Q: The target is the mRNA interferase HicA from an unclassified Breznakia: MPYTPGEMMRLLNRNGFTCIRVRGSHYRFYNKSSKRSVTVPNHSKDLKKGTEHQILKDAGLLHLKK

The starting nanobody is: EVQLVESGGGLVQAGGSLRLSCAASGSPGSSFVQRWYRQAPGKQRELVASIYLGGGTEYVDSVKGRFTISRDNAENTLYLQMNSLKPEDTAVYYCWDFPNVGGGRHYWGQGTQVTVSS

In silico complex, binder last:
């Protein structure tokens, strides 16, 4: 099953990302150490698989894909 | 379950100040974002201020320079310092919290009335 937006945000936070901005339903996360940014949409129960993959890829966390 | 309780509202003369507090319970974790909203009679609820886990803050233009959102992480309490109050600031003020626990849910407080007399 794909991550929910909340699960993804917690995963990002456990891996050094913090929320720095929200626009509408889009939550922007940033990691100071890696200088990576990702945006998590929070307008459905589950993230689409393509969106989940891209977030994990951009975050450098593809090894955490379920 | 996160519960939010606002306090600090009341009646104040124009030009005065109030500090609102929002105590959170039921969650020991940090919040991705916390906000204050307000709703004046007959109007839609509007965003007033946001504070992010990364430390950034944002305000609606009508309160910039007058209101300050802040957070005490040790007390798990969100604040809104309101200075130079105007009659148009009269509203019920609600805190809003998106915690990093609880499955991606956000929570509303019950609201606290702020009335600014001219």
């Amino acid at each position: 099953m794909p991550y929910t937006p909340g699960e993804m945000m917690r995963l990002l936070n456990r891996n050094g990302f913090t929320c720095i901005r929200v626009r509408g339903s889009h939550y922007r996360f940033y990691n100071k150490s890696s200088k990576r940014s990702v945006t998590v949409p929070n307008h459905s129960k589950d993230l689409k698989k393509g969106t989940e993959h891209q977030i994990l890829k951009d975050a450098g966390l593809l090894h955490l894909k379920k | 379950e996160v519960q939010l309780v606002e306090s600090g509202g009341g009646l104040v003369q124009a030009g005065g100040s109030l500090r609102l507090s929002c105590a959170a319970s039921g969650s020991p974790g940090s919040s991705f974002v916390q906000r204050w909203y307000r709703q004046a009679p007959g109007k839609q609820r509007e965003l007033v201020a946001s504070i992010y886990l990364g430390g950034g803050t944002e305000y609606v233009d009508s309160v910039k320079g007058r209101f300050t959102i802040s957070r005490d992480n040790a007390e798990n309490t969100l604040y809104l310092q309101m200075n130079s109050l105007k009659p148009e600031d009269t509203a019920v003020y609600y805190c809003w919290d998106f915690p990093n626990v609880g499955g991606g849910r956000h929570y509303w407080g019950q609201g606290t009335q702020v009335t600014v007399s001219s």

A: Every structure and outcome here is a prediction, and none is measured.

Q: Numbering sequentially along each chain, what does F98→H do? In the binder's CDR3, F98 rests against the target's M9 and Y27.

A: The design ranks better and becomes the baseline. Histidine keeps those contacts and adds a hydrogen bond to Y27, so a ring with polar atoms probably suits this spot. Elsewhere, binder R35 gains a hydrogen bond to the backbone of target V22, while binder F32 loses contact with target N13.

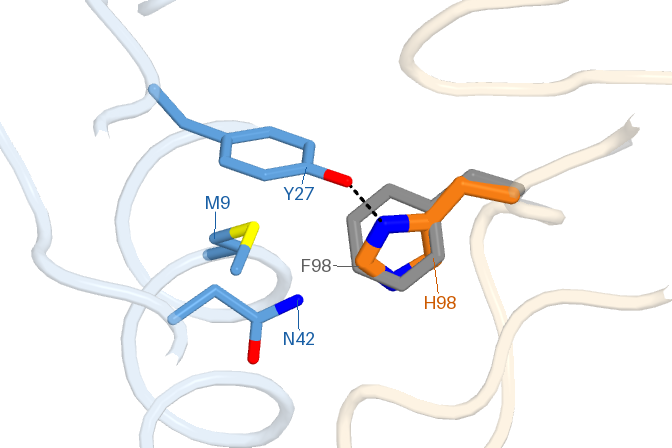
F98→H is shown with the old side chain in gray, the new one in orange, and target M9, Y27 and N42 in blue. The close-ups each come from a single predicted structure, whose polar contacts are dashed; the description keeps to bonds found in a majority of the models.

Q: What about Y52→W? This CDR2 tyrosine lies along target C19, I20, R21 and V22 and hydrogen-bonds to V22's backbone.

A: It scores far below the baseline. No reliable binding arrangement emerges, so the new contacts are unknown. Tryptophan may be too bulky here, and it lacks tyrosine's hydroxyl.

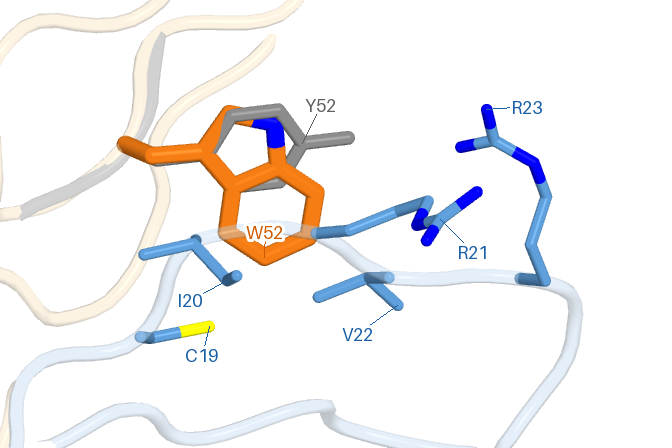
Y52→W is overlaid on the earlier pose, beside target C19 through R23.

Q: And Y52→K/H98→S? These replace the rings touching the target's C19–V22 strand and its M9 and Y27.

A: This pair ranks far worse, and the binder cannot be placed with confidence. Losing both rings plausibly removes much of the packing, but this design cannot separate their effects.

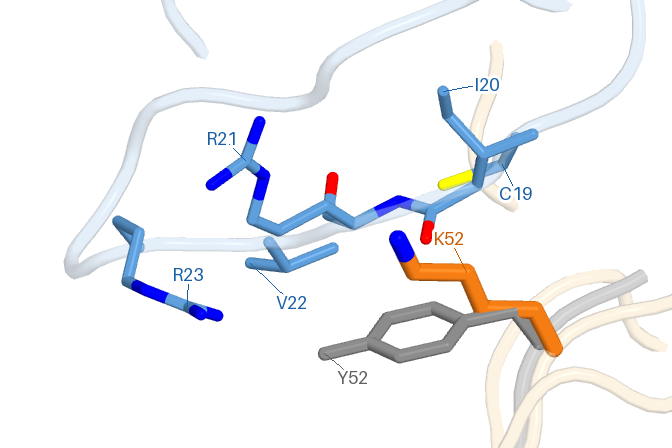
Y52→K is laid onto the earlier pose near target C19 through R23.

Q: How does V101→K/H106→S fare? In CDR3, V101 only grazes target R10, and H106 has no lasting contact with the target.

A: It scores above the baseline, and both replacements carry forward. K101 still just brushes R10, and S106 finds no steady partner. The contacts do not explain the gain, and neither replacement can take the credit alone.

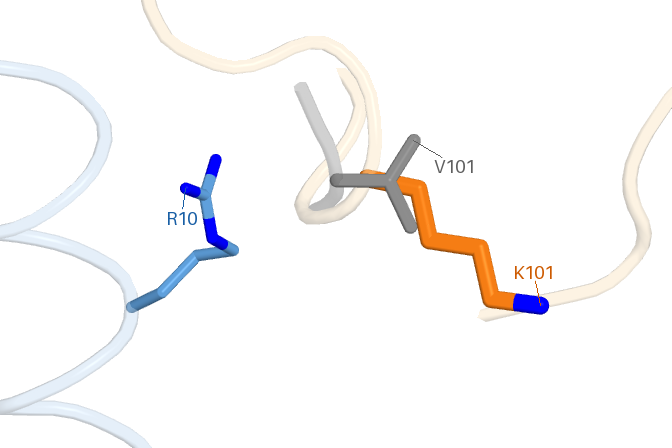
V101→K appears beside target R10.

Q: What happens with Y52→D, putting a short acid where the tyrosine covers target C19 through V22?

A: The result ranks far worse. Aspartate keeps the contact and backbone hydrogen bond with V22 but gives up C19, I20 and R21. Among other shifts, binder R35 moves its hydrogen bond to the backbone of target G24, and binder L53 leaves target T18. A hydrogen bond apparently cannot substitute for the ring's broad packing.

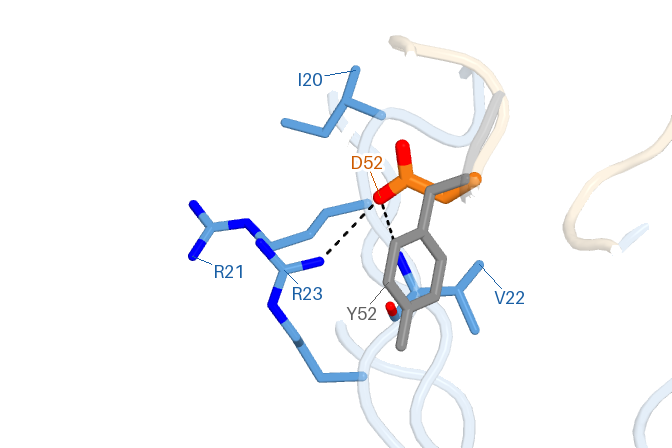
Y52→D is shown near target I20 through R23, with the old binder laid onto the new pose.

Q: In CDR1, F32 nestles among target M9, R10, C19 and F29. What does F32→I do?

A: That design falls far below the baseline. Isoleucine retains M9 and C19 and reaches target Y27, but loses R10 and F29. A flat ring probably spans this patch between helix and strands better than a branched side chain.

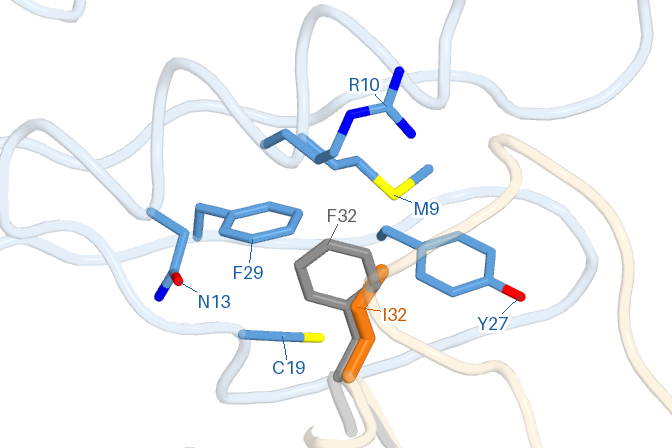
F32→I sits among target M9, R10, N13, C19, Y27 and F29.

Q: What about V33→N/N100→D? V33 in CDR1 touches target V22 and Y27, while N100 in CDR3 hydrogen-bonds to target N13.

A: Together they rank far worse, with no dependable pose. A polar group against a hydrophobic patch could be responsible, as could the new charge, or both.

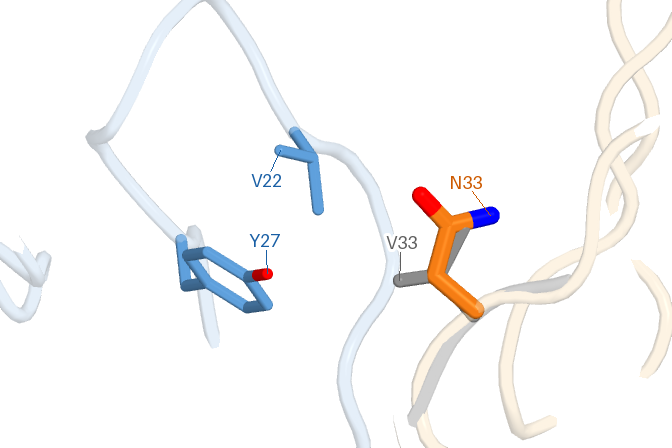
V33→N is superimposed on the earlier pose beside target V22 and Y27.

Q: R35 in CDR1 leans on target V22 and hydrogen-bonds to its backbone. How does R35→V compare?

A: It scores far below the baseline. Valine makes no sustained contact with the target, presumably because it has neither arginine's reach nor its side-chain hydrogen-bond donors.

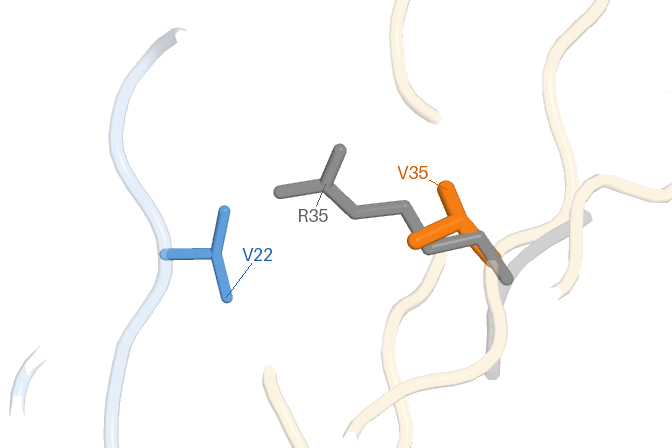
R35→V is shown with target V22.

Q: And V33→N by itself, at the contact with target V22 and Y27?

A: Alone, it also ranks far worse, so a large drop does not require N100→D. Asparagine keeps V22 but loses Y27. Binder R35 loses its hydrogen bond to V22, and binder L53 its contact with target T18, although backbone hydrogen bonds to target T18 and R10 appear. The patch seems to prefer a nonpolar side chain.

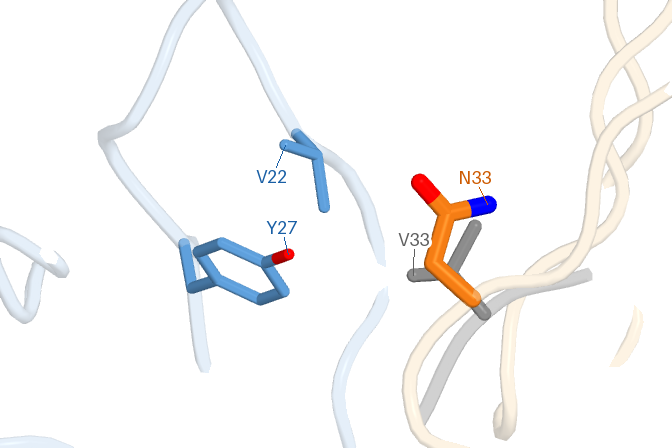
V33→N lies beside target V22 and Y27.

Q: E58 in CDR2 forms salt bridges with target R21 and R23. What comes of E58→Q?

A: The design ranks worse. Glutamine merely skims R21, the salt bridges disappear, and binder Y52 loses its hydrogen bond to target V22. Since glutamine is about the size of glutamate, the negative charge is probably what matters.

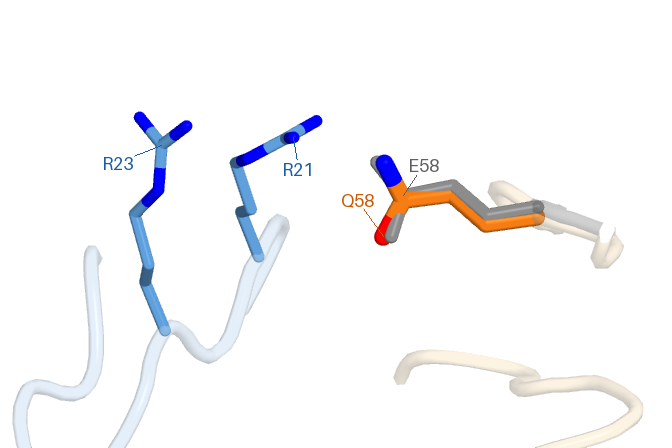
E58→Q is drawn with target R21 and R23.

Q: What if Y52→A trims the side chain lying along target C19 through V22 to a methyl group?

A: It lands far below the baseline, and no convincing complex is predicted. Alanine likely leaves the strand uncovered, and its side chain cannot hydrogen-bond.

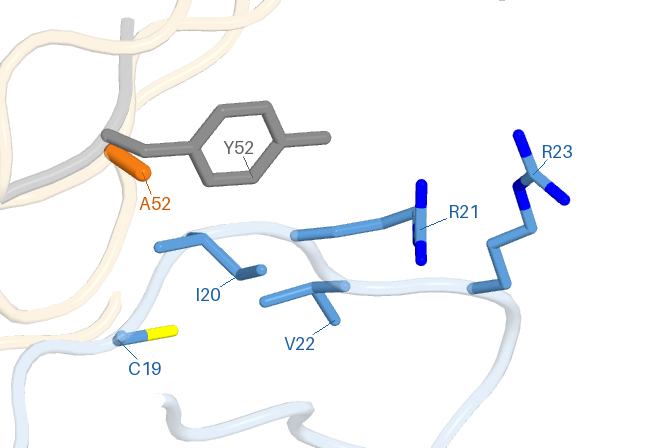
Y52→A appears with target C19 through R23.

Q: S30 in CDR1 makes only glancing contact with target N13. How does S30→L do?

A: This one ranks worse. Leucine finds no stable contact. Binder F32 gains target Y27, but binder H98 loses target M9, and binder G104 loses its backbone hydrogen bond to target N42. The added bulk may unsettle the loops without contributing packing of its own.

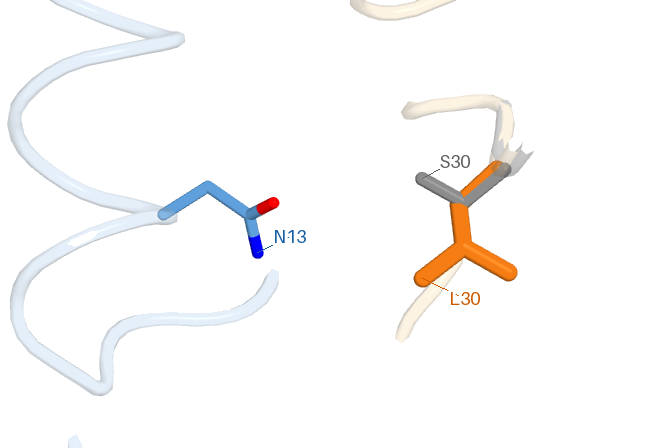
S30→L is shown near target N13.

Q: What about Y52→N, a neutral amide in place of the ring on target C19 through V22?

A: It scores far below the baseline, leaving the binder's placement uncertain. Aspartate also fares poorly, so the missing ring is a likelier explanation than charge.

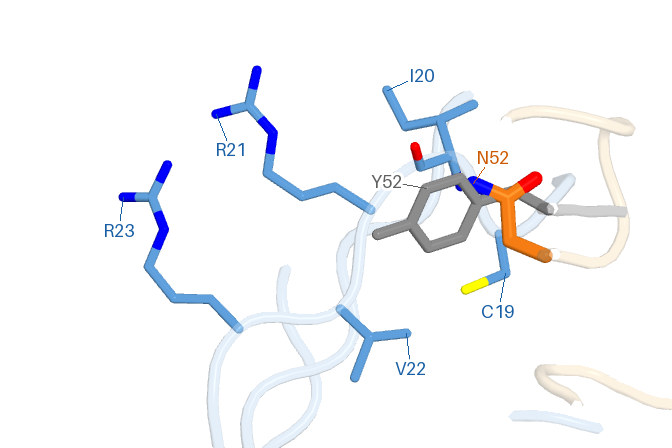
Y52→N is drawn beside target C19 through R23.

Q: G104 in CDR3 hydrogen-bonds through its backbone to target N42. What does G104→N change?

A: The design ranks better and is the new baseline. Asparagine preserves that bond, settles against target P5, and hydrogen-bonds to the backbones of target G6 and K45. Binder F32 trades target C19 for Y27, and binder N100 gains a backbone hydrogen bond to target R10. The amide probably helps by reaching backbone groups that glycine cannot.

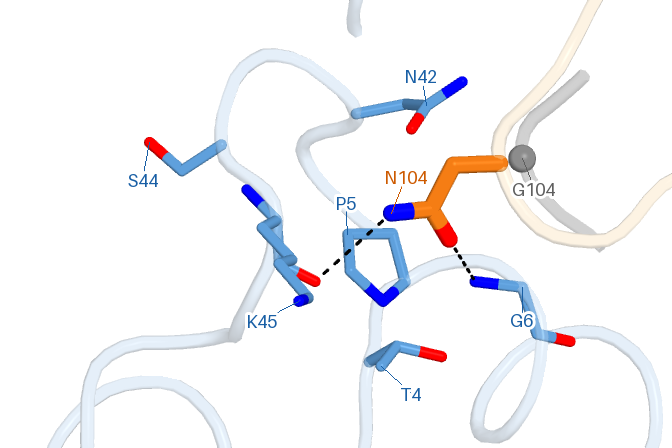
G104→N is shown with target T4, P5, G6, N42, S44 and K45.

Q: Binder Y52 now hydrogen-bonds to target R23 as well as holding C19 through V22. How does Y52→K fare alone?

A: It ranks far worse, with no trustworthy pose, even though binder H98 is intact. Lysine lacks the flat ring, and target R21 and R23 may also repel its charge.

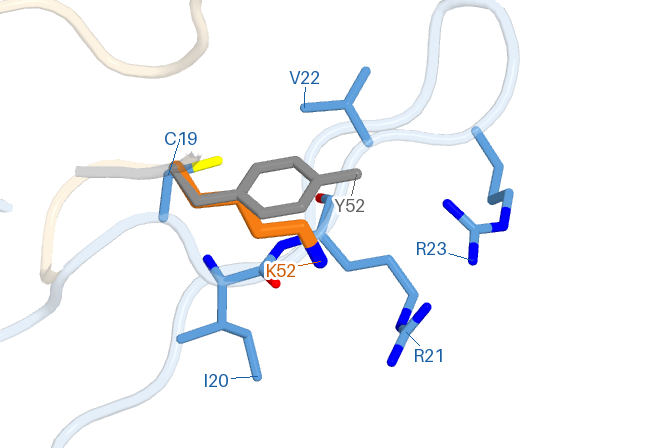
Y52→K is overlaid on the earlier pose alongside target C19 through R23.

Q: Binder R35 touches target V22 and bonds to its backbone, while sitting near the like charge of target R23. What about R35→F?

A: The replacement scores far below the baseline and yields no clear binding arrangement. As with valine, losing the hydrogen bond probably outweighs any relief from repulsion.

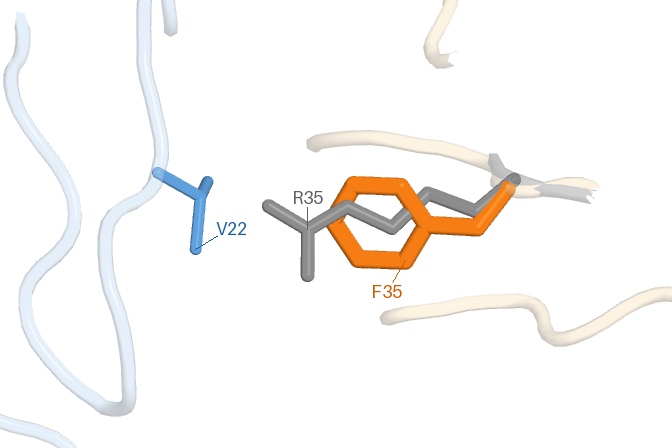
R35→F is laid onto the earlier pose next to target V22.

Q: And H98→T, where the binder's histidine touches target M9 and Y27 and hydrogen-bonds to the latter?

A: It ranks far worse, and the pose is too uncertain to give contacts. Threonine is polar too, but is probably too short to fill the ring's place.

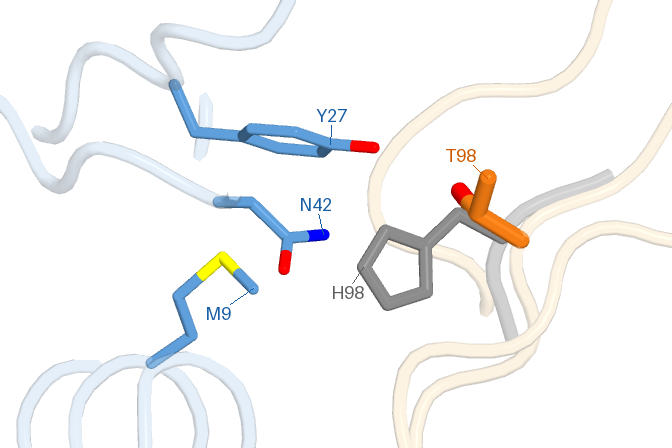
H98→T appears with target M9, Y27 and N42.

Q: Which design is best overall?

A: The one carrying F98→H/V101→K/G104→N/H106→S ranks far better than the start and has a confidently predicted interface.

Its sequence is: EVQLVESGGGLVQAGGSLRLSCAASGSPGSSFVQRWYRQAPGKQRELVASIYLGGGTEYVDSVKGRFTISRDNAENTLYLQMNSLKPEDTAVYYCWDHPNKGGNRSYWGQGTQVTVSS

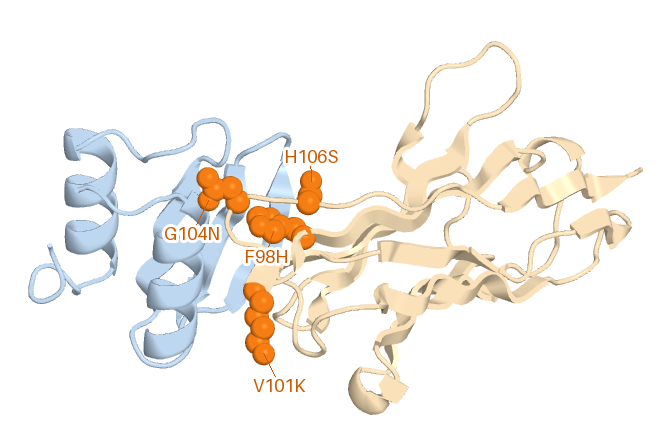
The final complex shows the target in pale blue and the binder in pale orange, with side chains that differ from the start as orange spheres.

Q: What does this target want from a binder?

A: The predictions favor tyrosine at binder position 52, covering the target's C19–V22 strand and hydrogen-bonding to V22 and R23. Nearby, they favor a long hydrogen-bond donor, arginine, at 35 for V22's backbone, and a negative charge at 58 facing the target's arginines.

Across the target's hydrophobic patch of M9, V22, Y27 and F29, they favor phenylalanine at binder position 32, a small nonpolar valine at 33, and histidine at 98, whose ring both packs and hydrogen-bonds. Asparagine at 104 extends the interface to target P5, G6 and K45. Binder K101 and S106 are favored as a pair, for no evident structural reason.

For predicted binding, avoid swapping the binder's Y52 for larger, smaller or charged side chains, removing the rings at 32 or 98, making 33 polar or 35 hydrophobic, neutralizing 58, or adding leucine's bulk at 30.